# A nanobody against a bacterial DUF427 protein

A tryptophan stands out from a loop of this bacterial DUF427 domain-containing protein, offering a broad aromatic face to a binding partner. The site also includes other aromatic rings, a loop leucine and acidic side chains.

Target sequence: MKAIWNGVVIAQSDDIVVVEGNHYFPESSLNRDYVTFSNHHTMSALKGQASYYSLLVNGEMNTDAAWYYPDPKPEAEEIKGRVAFWKGVKIEP

Starting nanobody (VHH): QLQLVESGGGLVQAGGSMRLSCAASRNIRLSTVGWHRQAPGKQRELVAKIFRGVTSYADSVKGRFTISRDNTKNTVYLQMNSLKVEDTAVYYCAAKESGSPIDYWGQGTQVTVSS

Computed backbone of the complex, before any changes:
Amino acid sequence: MKAIWNGVVIAQSDDIVVVEGNHYFPESSLNRDYVTFSNHHTMSALKGQASYYSLLVNGEMNTDAAWYYPDPKPEAEEIKGRVAFWKGVKIEP
Amino acid sequence: QLQLVESGGGLVQAGGSMRLSCAASRNIRLSTVGWHRQAPGKQRELVAKIFRGVTSYADSVKGRFTISRDNTKNTVYLQMNSLKVEDTAVYYCAAKESGSPIDYWGQGTQVTVSS
């Protein structure tokens, strides 16, 4: 599976966990050249606190386009630290 | 965008039963869905949760409340038995949707348990 935004592969792995239709990539599969720090957090009553990365590709920022749960609720342990994408990031085989 | 509408709340005597419904505007087959409640002056708390038929409950409601899902109606239910005055709260339904890290919430339904 690949996560693609603005013409580049942001992450690629065969080790994907799919939960609620979201593809969760291993953190190690991220191409850090395109990932920037985000201080944004949200609280999911169902999964716990989400942390975010922004994407920066060819001078274009996609703010908070990736999320992960570093310390999820026990029921979401299978996705701990894995990264999912939204905001126009495409998921392709 | 996923929309959730709770119904079935009202006034009930202690020891009684009530069933809440959470109707979803889209297919929720793959979603985690939870019932939460908030009593006046209290924090909102998770009461029951269902994901693909796996259920969990807060200790305060175990054995009294049952969460279930009817995927053909895109609806999640909370059956509340042996109700106590302490169960008085606004009950909210929340769900996850594909492509979003954000919980989606209904507007809530009031449950009032009288002695």

At the start, the binder's CDR3 loop lies against that tryptophan, target W86, while CDR1 and CDR2 approach target E20, L46 and E75. All structures and effects described here come from computation, not experiment. Each mutant is compared with the current lead, the best design so far.

## 1. T32I

This CDR1 swap is predicted to be very harmful. Binder T32 rests against target L46 and hydrogen-bonds to target E20 through both side chain and backbone. Isoleucine keeps the branched shape but lacks the hydroxyl, a plausible cost beside a carboxylate, although the mutant yields no reliable complex in which to check this.

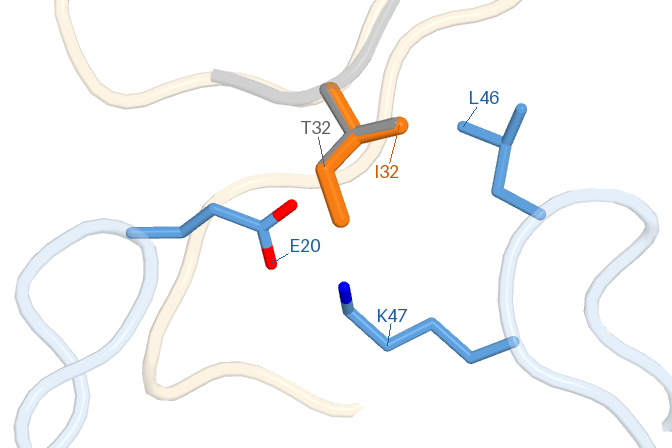
T32I laid onto the earlier design's pose, with the old side chain gray, the new one orange, and target E20, L46 and K47 blue. In every panel, a dashed line is a polar contact in that particular model; some don't hold up in repeat predictions, and the text doesn't count them.

## 2. S100P

Proline at this CDR3 position is predicted to do great harm. The serine lies against target W86, whereas the mutant cannot be placed on the target with confidence. Proline removes a backbone NH and restricts rotation, which may distort the loop.

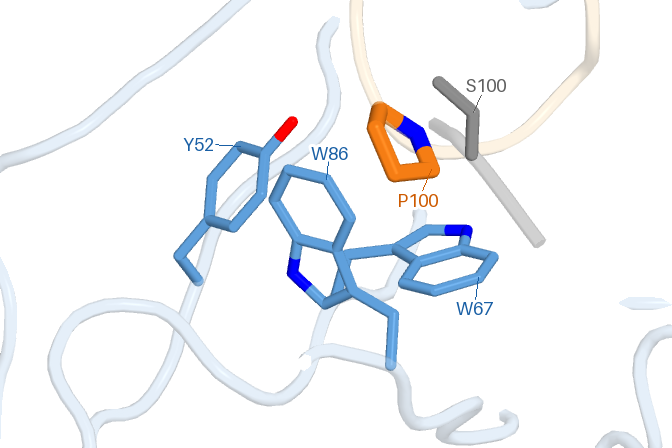
S100P with target Y52, W67 and W86.

## 3. K49E

Reversing this CDR2 charge is predicted to be harmful. Binder K49 touches target L46 and forms a salt bridge with target E75. The mutant's binding geometry is uncertain, but glutamate would presumably turn that attraction into repulsion.

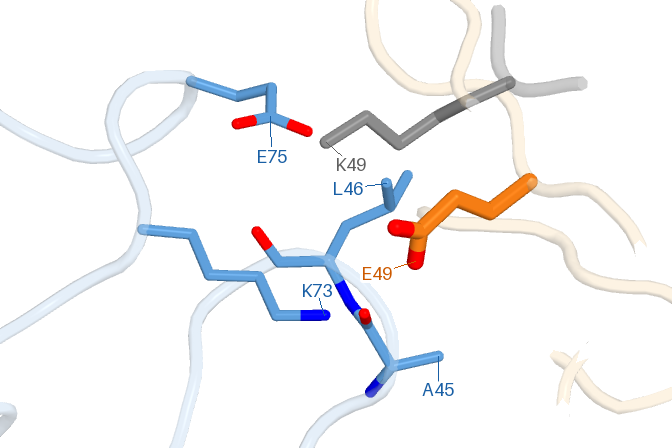
K49E with target A45, L46, K73 and E75.

## 4. E97I

The CDR3 swap E97I is predicted to be helpful, and the mutant becomes the current lead. The glutamate only grazes target E20 and N22, whereas the isoleucine's backbone hydrogen-bonds to N22. Elsewhere, binder T32 trades its backbone bond to E20 for packing, and binder S100 loses contact with target W86.

Since the new bond uses the backbone, the gain may owe less to isoleucine itself than to removing a negative charge near E20.

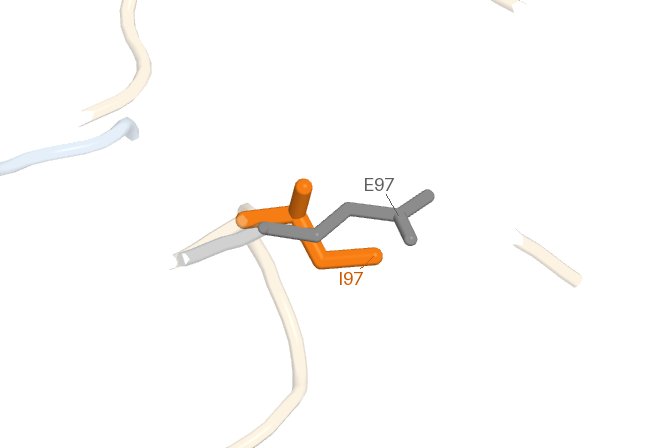
E97I, with no target residue close enough to be drawn.

## 5. I28V

Shortening this CDR1 side chain is predicted to be very harmful. Neither residue makes lasting contact with the target, yet binder L30 loses its packing against target E20, and binder K49 against target L46. The isoleucine may support the binding loops from within, though the contacts do not establish this.

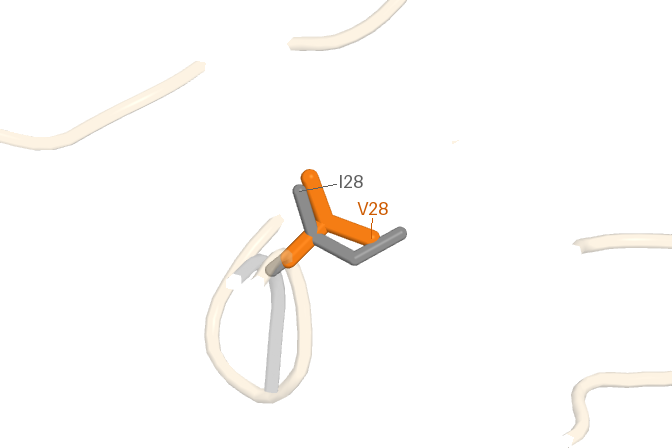
I28V, with no target residue near enough to appear.

## 6. I102L

Leucine at this CDR3 position is predicted to help, and it joins E97I in the current lead. Before the swap, I102 merely brushes target Y52. L102 settles against target T42 and W86, and binder S100 regains its contact with W86. The two side chains are isomers, so the benefit probably comes from shape: leucine branches farther from the backbone.

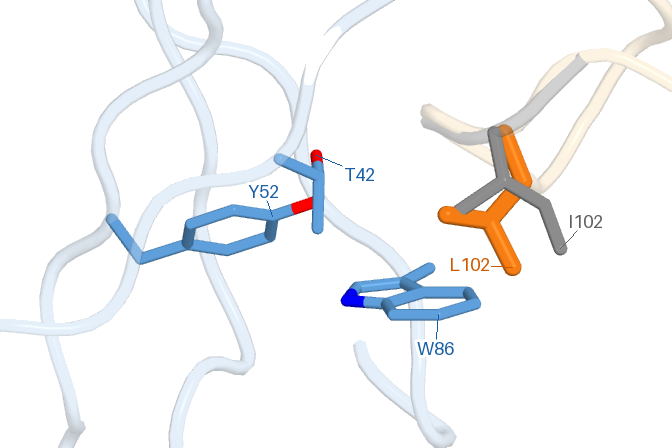
I102L with target T42, Y52 and W86.

## 7. T32Y

This CDR1 mutant is predicted to be strongly harmful. Tyrosine still lies against target E20 and L46, but the hydrogen bond to E20 disappears. So do the bonds from binder K96 to target Y69 and from the binder I97 backbone to target N22. New packing of binder S31 against E20 does not compensate.

Together with T32I, this suggests that the position needs a hydroxyl on a short side chain.

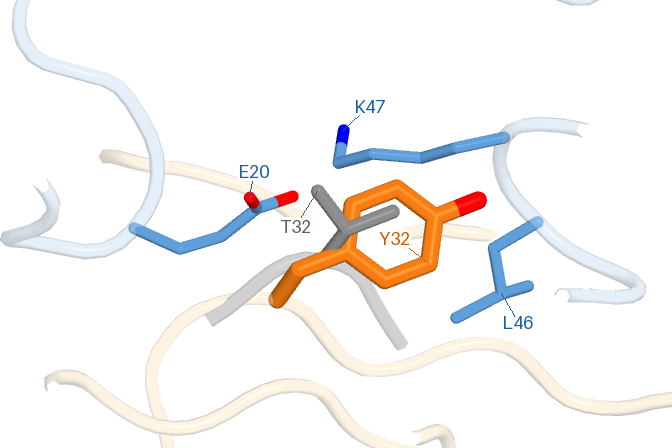
T32Y with target E20, L46 and K47.

## 8. P101Y

Replacing the CDR3 proline with tyrosine is predicted to be very harmful. Binder P101 nestles among target Y52, W67 and W86, a familiar arrangement in which proline's ring hydrogens meet aromatic faces. The mutant has no dependable docked structure, perhaps because tyrosine is too large for this space.

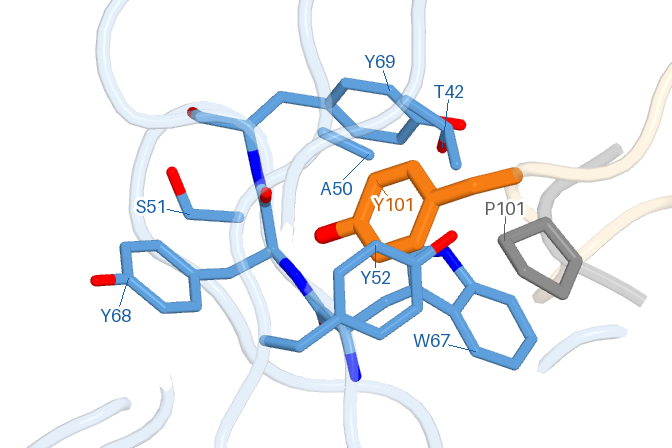
P101Y laid onto the earlier design's pose, with target residues including Y52, W67 and Y69.

## 9. P101V

Valine in the same place is also predicted to do great harm. No trustworthy complex emerges to show whether the aromatic contacts survive. Valine is nonpolar and close to proline in size, so bulk alone is an unlikely explanation; the ring's shape or its hold on the backbone probably matters.

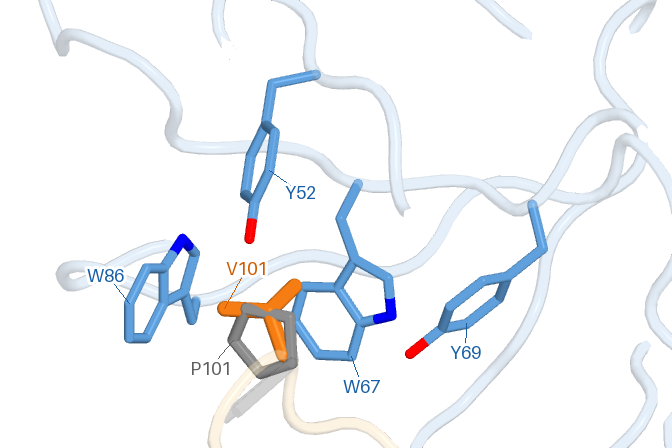
P101V laid onto the earlier design's pose, with target Y52, W67, Y69 and W86.

## 10. P101F

The prediction for phenylalanine is again very harmful. An aromatic ring might seem a natural partner for target Y52, W67 and W86, but the mutant's placement is unresolved. The result suggests that tyrosine's hydroxyl is not the main problem in P101Y.

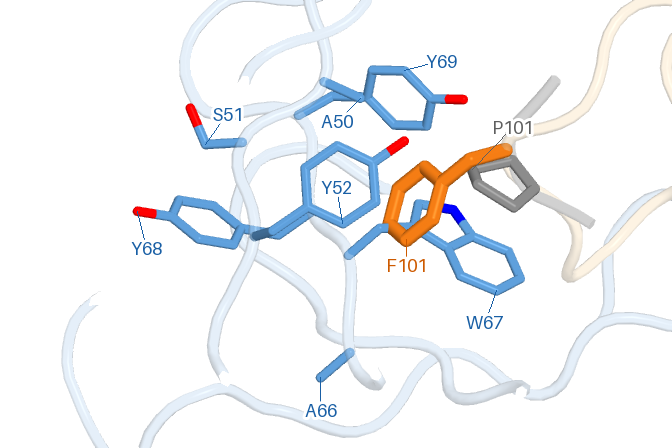
P101F laid onto the earlier design's pose, with target residues including Y52, W67 and Y69.

## 11. L30Y

This CDR1 swap is predicted to be harmless but brings no gain, so leucine stays. Binder L30 packs against target E20, which the tyrosine only skims. That packing appears to contribute little.

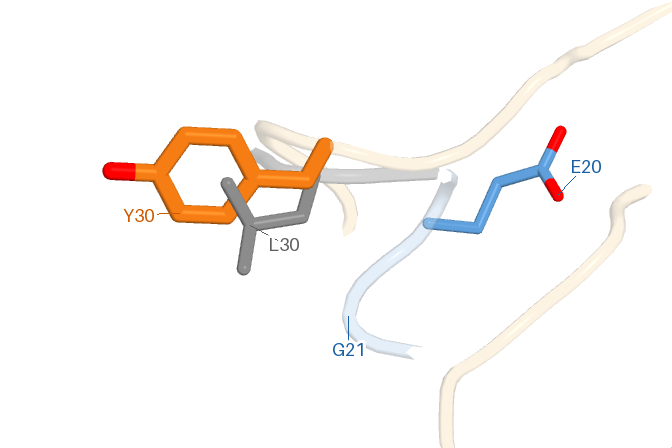
L30Y with target E20 and G21.

## 12. P101K

Lysine in place of the CDR3 proline is predicted to be severely harmful. A flexible, charged chain replaces the compact ring among the target's aromatic residues, and no convincing complex results. Aromatic, aliphatic and charged replacements all fare alike, which points to a need for proline's particular geometry.

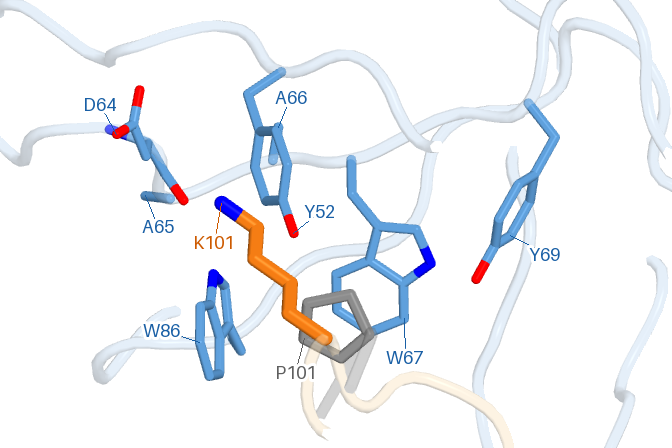
P101K laid onto the earlier design's pose, with target residues including Y52, W67 and W86.

## 13. A94M

Methionine at the base of CDR3 is predicted to be very helpful, and it is carried forward with E97I+I102L. Alanine scarcely reaches target L46. Methionine packs against it, and the binder's own framework L46 now meets that target leucine too.

The gain comes despite lost packing of binder K49 against target E75 and binder F51 against target V19, and a lost hydrogen bond from binder R52 to the target V18 backbone. Better burial of the target leucine by a long, flexible, nonpolar chain plausibly outweighs these losses.

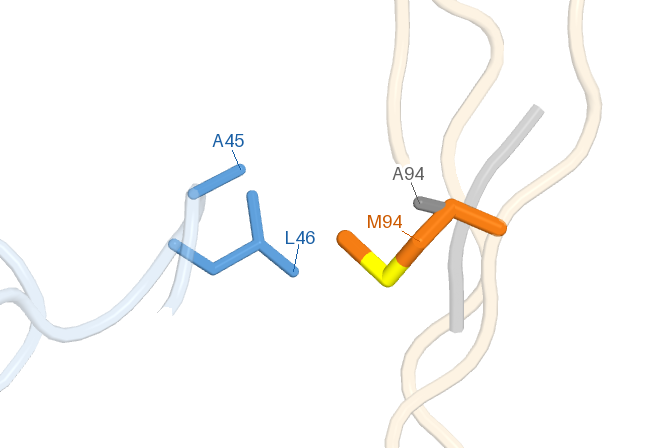
A94M with target A45 and L46.

## 14. I97T

Threonine at this CDR3 position is predicted to be harmless, and the current lead is unchanged. The backbone bond to target N22 persists, although binder S98 loses its bond to the target G21 backbone. This fits the reading of E97I: an uncharged side chain seems to serve, whether polar or nonpolar.

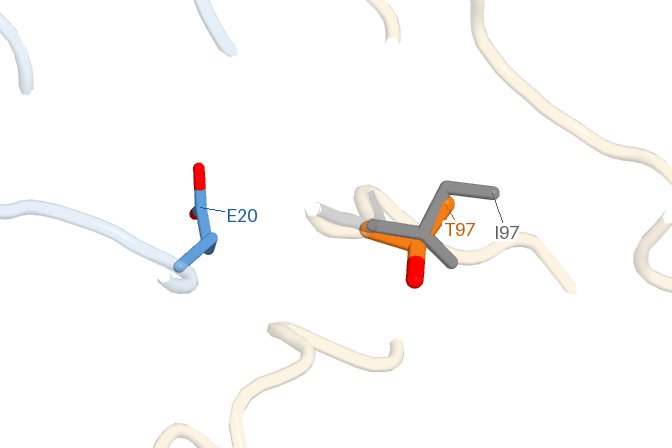
I97T with target E20.

## 15. F51M

The predicted effect of this CDR2 swap is neutral, and phenylalanine is retained. Its ring rests against target E20, whereas methionine makes only glancing contact with target V19 and E20. Binder L30 also loses its packing against E20, and binder K49 its salt bridge to target E75. Tolerance of that last loss suggests that K49E suffers from more than a missing salt bridge, possibly from repulsion.

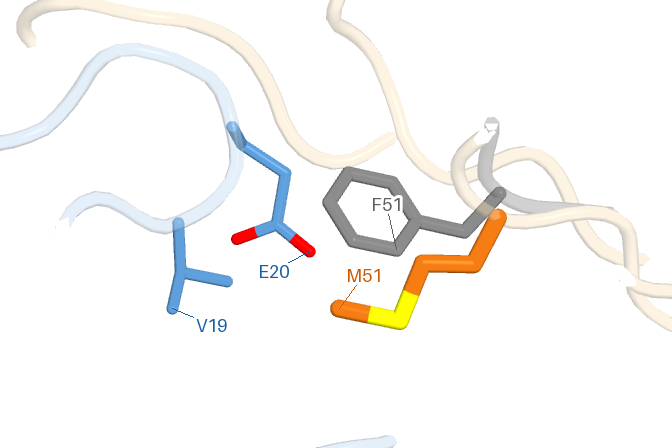
F51M with target V19 and E20.

## 16. G99Y

Exchanging the CDR3 glycine for tyrosine is predicted to be harmless, with no advantage to carry forward. Either residue bonds to target N22 through its backbone, while the binder S98 side chain shifts its hydrogen bond from the backbone of target G21 to that of E20. There is apparently room here for a large side chain.

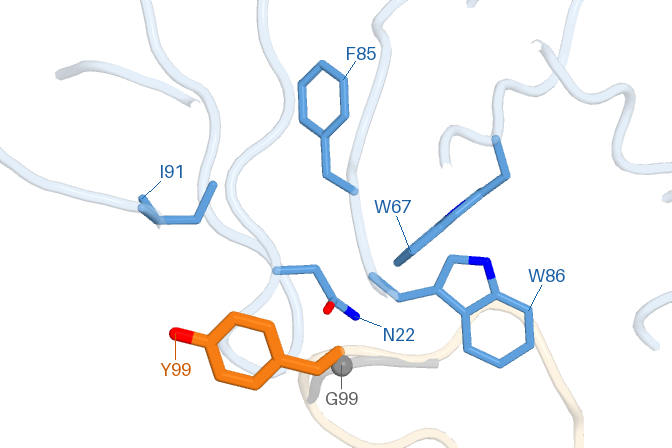
G99Y with target N22, W67, F85, W86 and I91.

## What this target wants from a binder

The best design overall is E97I+I102L+A94M, which has a confidently modelled interface and is predicted to be far better than the start.

Final sequence: QLQLVESGGGLVQAGGSMRLSCAASRNIRLSTVGWHRQAPGKQRELVAKIFRGVTSYADSVKGRFTISRDNTKNTVYLQMNSLKVEDTAVYYCMAKISGSPLDYWGQGTQVTVSS

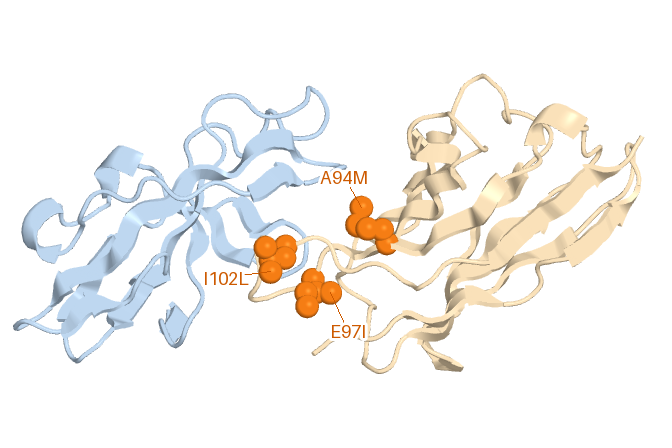
The final complex, with the target pale blue, the binder pale orange and the side chains that differ from the start as orange spheres.

The predictions favor closely fitted nonpolar packing from CDR3. Proline at binder position 101 suits target Y52, W67 and W86, leucine at 102 reaches target T42 and W86, and methionine at 94 covers target L46.

Near the target's acidic residues, they favor a small hydroxyl-bearing threonine at binder position 32, an uncharged residue at 97, and lysine over glutamate at 49. Binder positions 97 and 99 hold target N22 through the backbone and, like 30 and 51, allow some variation. Binder K96 against target E20 and K47, D103 bonding to target S44 and A45, and W105 against A45 also belong to the modelled interface, but are untested.

The changes to avoid, on these predictions, are replacing binder P101, adding proline at 100, putting a bulky or nonpolar residue at 32, and facing target E20 or E75 with an acid. Trimming binder I28 is disfavored too, even though it makes no lasting contact with the target.